User: The target is a type II toxin-antitoxin system RelE/ParE family toxin from the Terrabacteria group.

Target sequence: MYEIEFYDLEYGSTPVKEFLDALDPKMKAKTLRTIDLLEQNGPRLRLPYSGSLGNGLFELRVRQGSDITRVLYFFFIGKKVVLTNGFTKKTQKTPPAMMELARRYKADYERRFGR

Starting minibinder: ESNLERFERVYGDEYADWPPVTKEEAENYLRDAYTIMRNIGYSPEEILAAFEENAREMFSPEELRRMVREFEREFERRLRQ

All structures and outcomes here are computed predictions, with no binding measurements behind them.

Is the binder mutant E8L/Y15W favourable or unfavourable for binding?

Model: Unfavourable, by prediction. The binder's Glu8 forms a salt bridge with target Arg46 and a hydrogen bond to Tyr49, while its Tyr15 rests against target Pro48 and Tyr49 and bonds to the Arg61 backbone. The mutant cannot be placed reliably. Losing the charge or the hydroxyl may be responsible, but their effects cannot be separated.

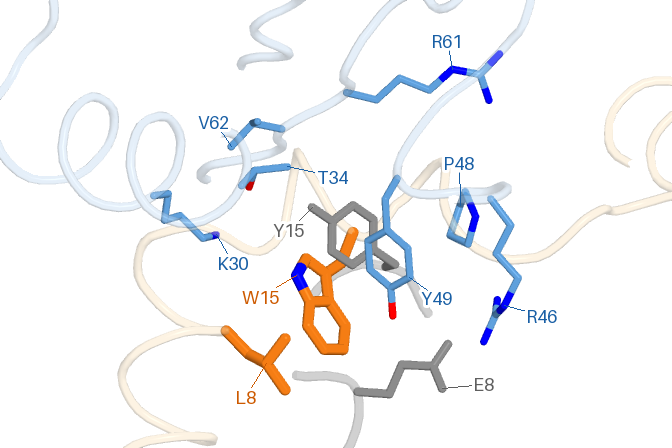
E8L/Y15W laid onto the earlier pose near target Arg46, Tyr49 and Arg61, with old side chains gray, new ones orange and target residues blue. Only one of the repeated predictions is pictured each time, with dashes for its possible hydrogen bonds; the discussion ignores those that don't recur across predictions.

User: Is N3H worse at binding than the incumbent, the best design so far?

Model: No, it is predicted to be equivalent, so the starting design stays. In the binder's first helix, Asn3 hydrogen-bonds to target Gln40. Histidine touches that residue without the bond, and binder Ala50 gains contact with target Arg44. That hydrogen bond seems dispensable here.

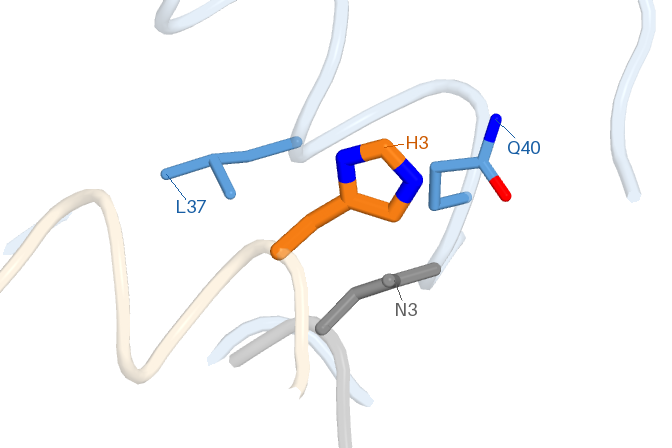
N3H beside target Leu37 and Gln40.

User: Could Y29G cost the binder some of its grip?

Model: Yes, the predicted grip loosens. Tyr29, in the binder's second helix, lies across target Leu45, Arg46, Ser50, Gly51, Ser52 and Phe58 and bonds to the Leu45 backbone. The mutant has no dependable pose, probably because glycine removes that broad surface and may also weaken the helix.

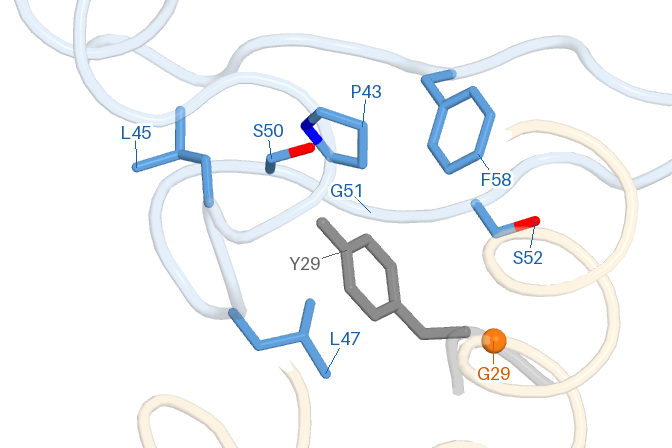
Y29G near target Leu45, Ser50, Ser52 and Phe58.

User: Should W18M be considered a gain-of-binding mutation?

Model: No, it looks neutral in the model and is not kept. The binder's loop residue Trp18 leans on target Arg61, Arg63 and Ile68. Methionine still meets both arginines and trades Ile68 for Pro48, while nearby polar contacts rearrange. The aromatic ring appears unnecessary.

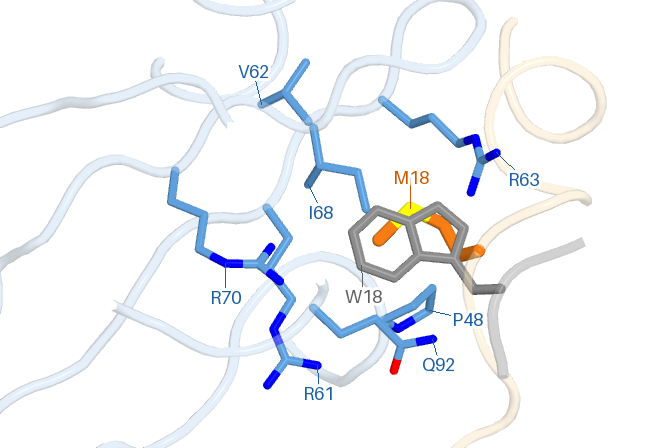
W18M among target Pro48, Arg61, Arg63 and Ile68.

User: State whether W18E is favourable or unfavourable for binding.

Model: Strongly favourable in the prediction, and it becomes the incumbent. Binder Glu18 gives up tryptophan's contacts with target Arg61 and Ile68 but forms salt bridges with Arg63 and Arg70. This arginine-rich patch seems to suit a negative charge much better than either hydrophobic side chain.

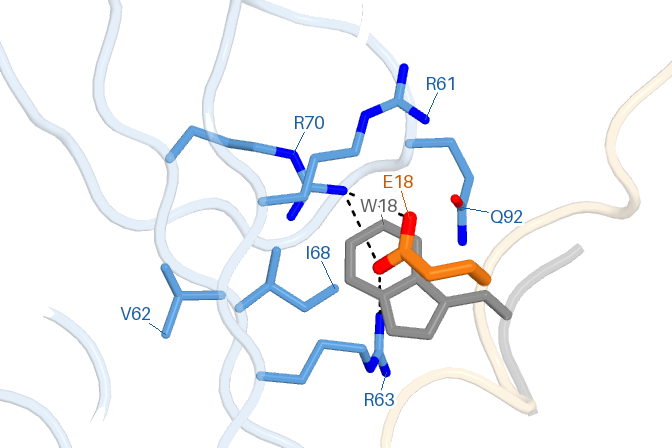
W18E near target Arg61, Arg63 and Arg70.

User: Is F7V worse at binding than this new incumbent?

Model: Yes, it is predicted to be far worse. Phe7, in the binder's first helix, nestles against target Thr34, Leu37 and Tyr49. With valine, the model finds no convincing placement. This short, branched side chain probably cannot fill the space the ring occupies.

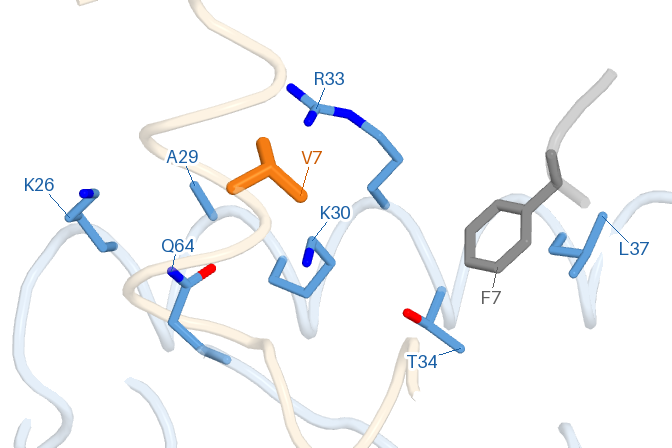
F7V laid onto the earlier pose near target Arg33, Thr34 and Leu37.

User: Could N3S/Y29M weaken the binder's hold?

Model: Yes, the modelled hold loosens greatly. Binder Ser3 preserves the hydrogen bonds that Asn3 now makes to target Gln40 and Asn41. Binder Met29 still covers target Ser50 through Ser52 and Phe58, but loses contact with Leu45 through Leu47 and the hydrogen bonds to Leu45 and Ser50. That points toward Y29M, although the pair does not isolate it.

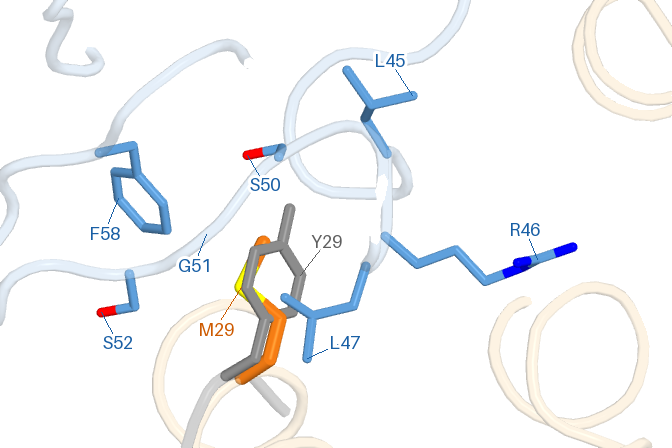
Y29M beside target Leu45, Leu47, Ser50 and Phe58.

User: Does E14R count as a gain-of-binding mutation?

Model: No, a large loss of binding is predicted. Glu14, in the binder's first helix, forms a salt bridge with target Lys30. The mutant's position is uncertain, but arginine presumably replaces that attraction with repulsion.

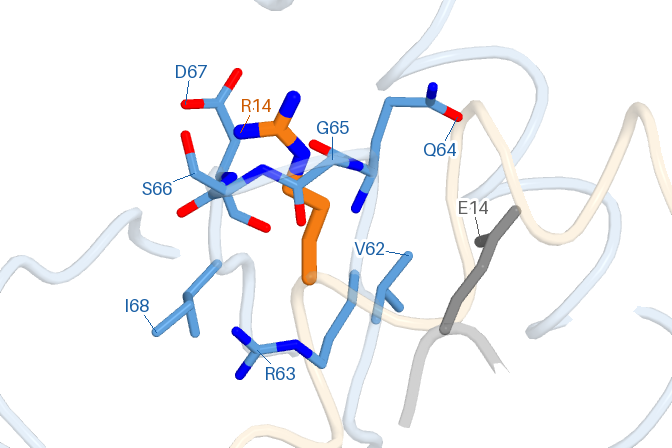
E14R laid onto the earlier pose near target Arg63, Gln64 and Gly65.

User: Is N3L/I36S favourable or unfavourable?

Model: Strongly unfavourable, as computed. Binder Leu3 touches target Asp36, Leu37 and Gln40 but lacks asparagine's hydrogen bonds. In the binder's second helix, Ile36 covers target Pro43, Phe58 and Phe75, whereas serine reaches only Phe58. The pose also shifts, and binder Glu8 loses its salt bridge to target Arg46. Serine seems a poor match for that hydrophobic patch, but either mutation could contribute.

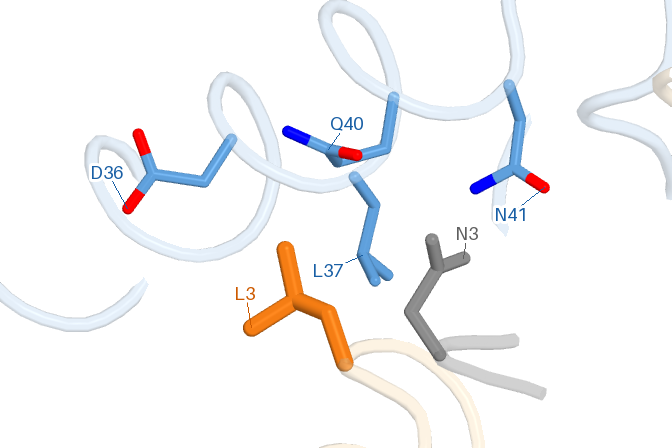
N3L near target Asp36, Leu37, Gln40 and Asn41.

User: Does Y15L bind worse than the incumbent?

Model: Yes, far worse by prediction, with no trustworthy pose. Binder Tyr15 sits against target Pro48, Tyr49 and Arg61 and bonds to the Arg61 backbone. Leucine has no hydroxyl and probably lacks the reach to span those residues.

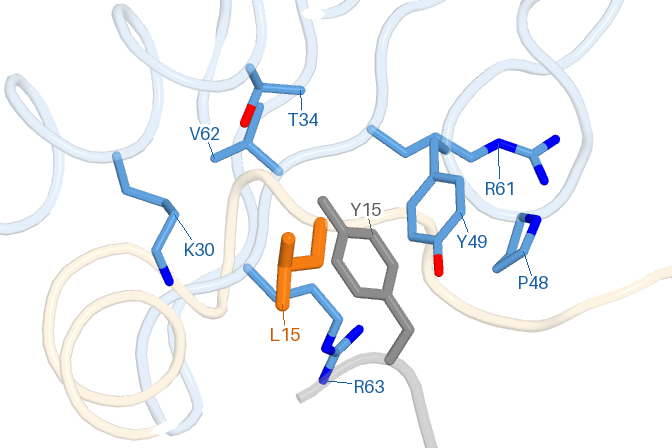
Y15L laid onto the earlier pose near target Pro48, Tyr49 and Arg61.

User: Could N3L alone cost some grip?

Model: Yes, the predicted grip loosens. Leucine again exchanges hydrogen bonds to target Gln40 and Asn41 for contact with Asp36, Leu37 and Gln40. Binder Leu4 and Tyr29 also lose touch with target Arg46. Since histidine is tolerated without a hydrogen bond, polarity may matter more than any particular bond. The loss is smaller than with N3L/I36S, suggesting that I36S adds harm of its own.

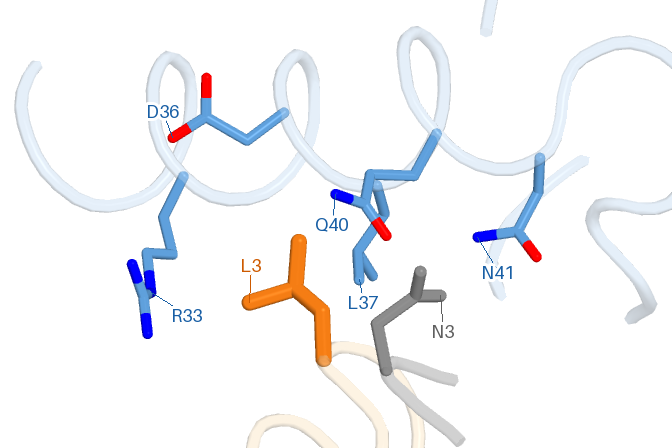
N3L beside target Arg33, Asp36, Leu37, Gln40 and Asn41.

User: Should L4M/I40Q be considered a gain-of-binding mutant?

Model: Yes, it gains predicted binding, and both mutations join W18E in the incumbent. In the first helix, binder Leu4 contacts target Leu37, Arg46 and Tyr49, while Met4 meets Asn41, Leu45 and Arg46. In the second, binder Ile40 touches target Tyr2, Pro43 and Lys79, while glutamine keeps only Tyr2 and adds a hydrogen bond to it. Methionine's flexibility or the new bond may help, but neither mutation can be credited alone.

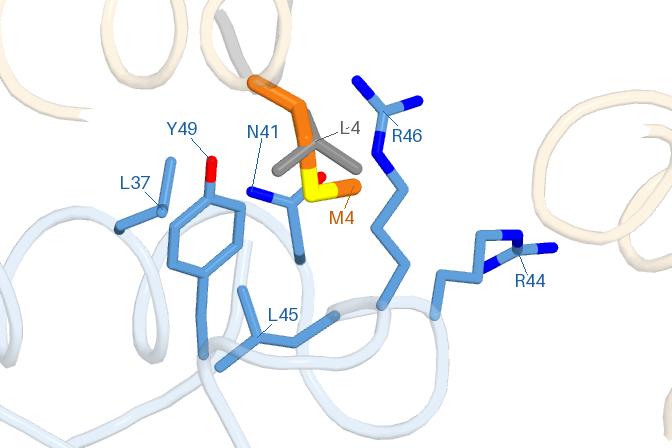
L4M among target Leu37, Asn41, Leu45 and Arg46.

User: State whether E14G is favourable or unfavourable.

Model: It is predicted to be very unfavourable. Binder Glu14 pairs with target Lys30, and its backbone now bonds to target Arg63. Glycine hardly reaches either. Together with E14R, this suggests that the negative charge matters, though glycine may also loosen the helix.

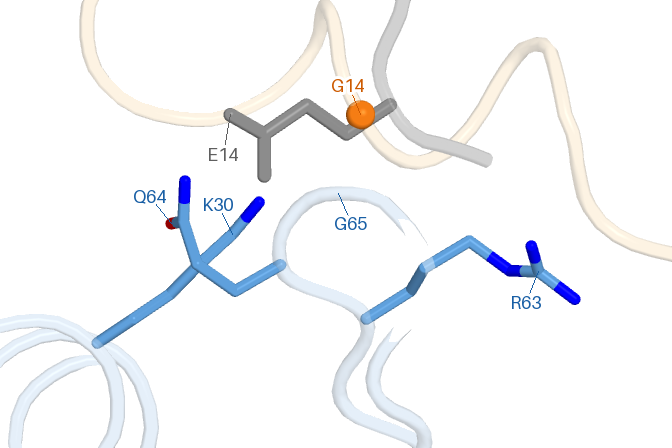
E14G near target Lys30 and Arg63.

User: Is A33T worse at binding than the incumbent?

Model: No, it is predicted to be better, and it is carried forward. Ala33, in the binder's second helix, only grazes target Pro43 and Phe58. Threonine settles against both, so its modest extra bulk probably fills a small gap.

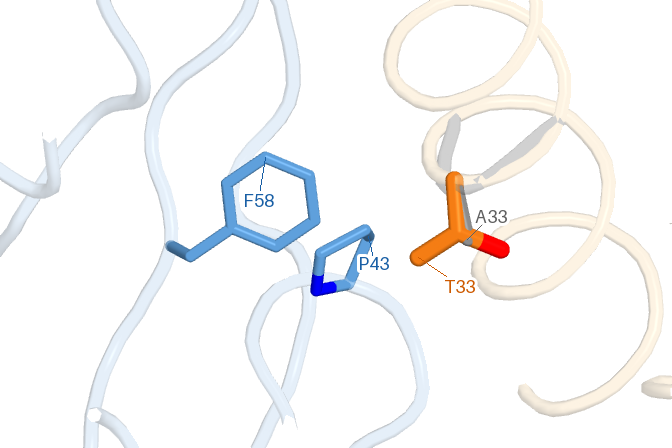
A33T beside target Pro43 and Phe58.

User: With A33T in place, could E14G cost the binder some grip?

Model: Yes, the computed grip again loosens sharply. The salt bridge to target Lys30 and the backbone bond to Arg63 disappear, and binder Tyr15 loses contact with target Pro48. The added packing in the second helix apparently cannot compensate.

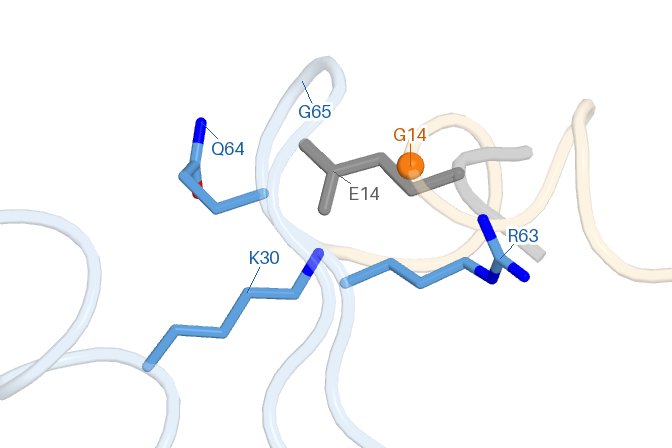
E14G near target Lys30, Arg63 and Gln64.

User: Is Y15L a gain-of-binding mutation on this incumbent?

Model: No, it loses binding in the model, though less severely than before. Binder Tyr15 now contacts target Pro48, Tyr49, Arg61 and Arg63. Leucine retains only Tyr49 and loses the bond to the Arg61 backbone, supporting the idea that this site needs tyrosine's reach and hydroxyl.

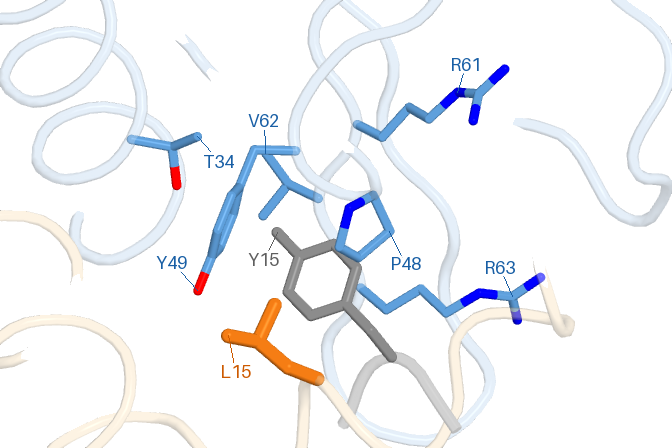
Y15L among target Pro48, Tyr49, Arg61 and Arg63.

User: Is F7L favourable or unfavourable for binding?

Model: Strongly unfavourable, according to the prediction. Binder Leu7 keeps target Leu37 but misses Thr34 and Tyr49, which phenylalanine reaches. As with valine, being hydrophobic seems insufficient without the size and shape of the ring.

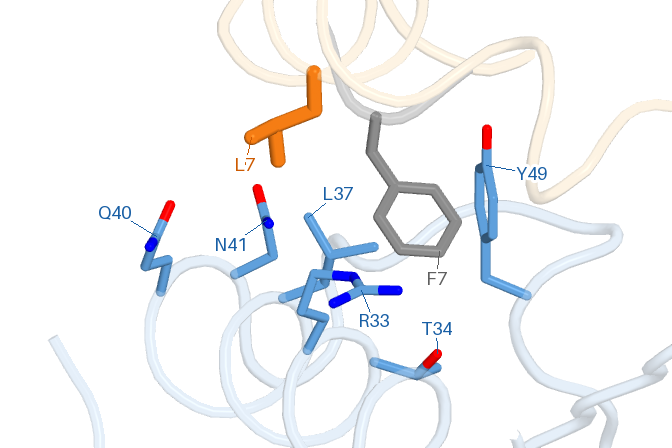
F7L near target Thr34, Leu37 and Tyr49.

User: Is T33L worse at binding than the incumbent?

Model: Yes, it is expected to be worse. Leucine touches target Pro43 and Phe58 just as threonine does, so those contacts do not explain the result. Binder Ile36 loses contact with target Pro43, however, which may mean that leucine crowds its neighbour.

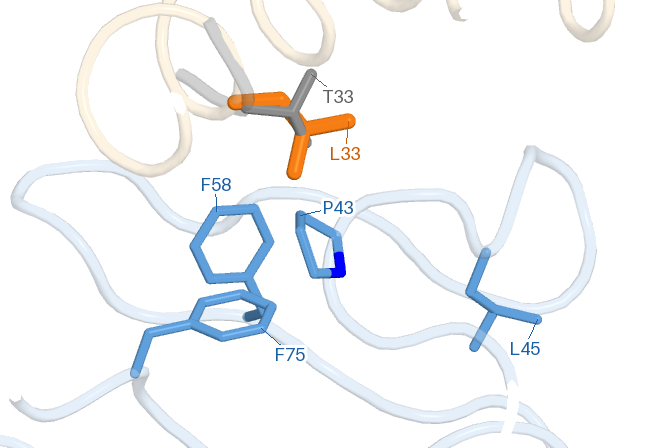
T33L among target Pro43, Leu45, Phe58 and Phe75.

User: Which design is best overall?

Model: The one carrying L4M/W18E/A33T/I40Q. It is predicted to bind far better than the starting design, and its interface is modelled with confidence.

Final sequence: ESNMERFERVYGDEYADEPPVTKEEAENYLRDTYTIMRNQGYSPEEILAAFEENAREMFSPEELRRMVREFEREFERRLRQ

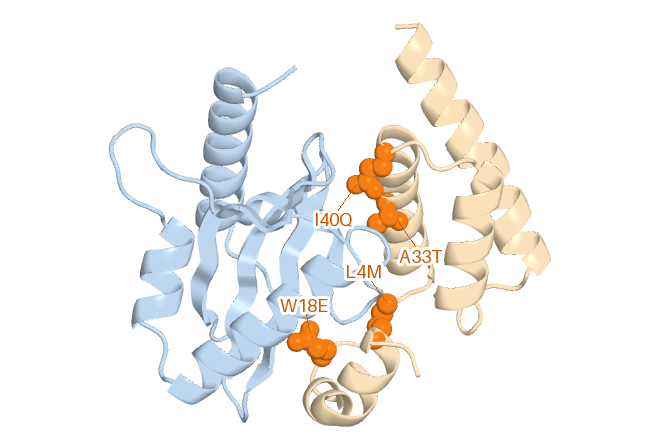
The whole final complex, with the target pale blue, the binder pale orange and the side chains of L4M/W18E/A33T/I40Q as orange spheres.

User: What does this target want from a binder?

Model: The predictions favour acidic side chains facing its basic residues: binder Glu18 against target Arg63 and Arg70, and binder Glu14 against target Lys30. They also favour the binder's aromatic anchors. Phe7 spans target Thr34, Leu37 and Tyr49, while binder Tyr15 and Tyr29 combine broad packing with hydrogen bonds to the target backbone.

Around target Pro43 and Phe58, fit seems to matter more than bulk. Threonine at binder position 33 does better than alanine or leucine, and position 36 probably needs a hydrophobic side chain such as isoleucine. Binder position 3 appears best kept polar, and its Met4 and Gln40 are supported only as a pair.

The predictions argue against shrinking the aromatic anchors, removing or reversing the charge at binder position 14, and placing leucine at binder positions 3 or 33.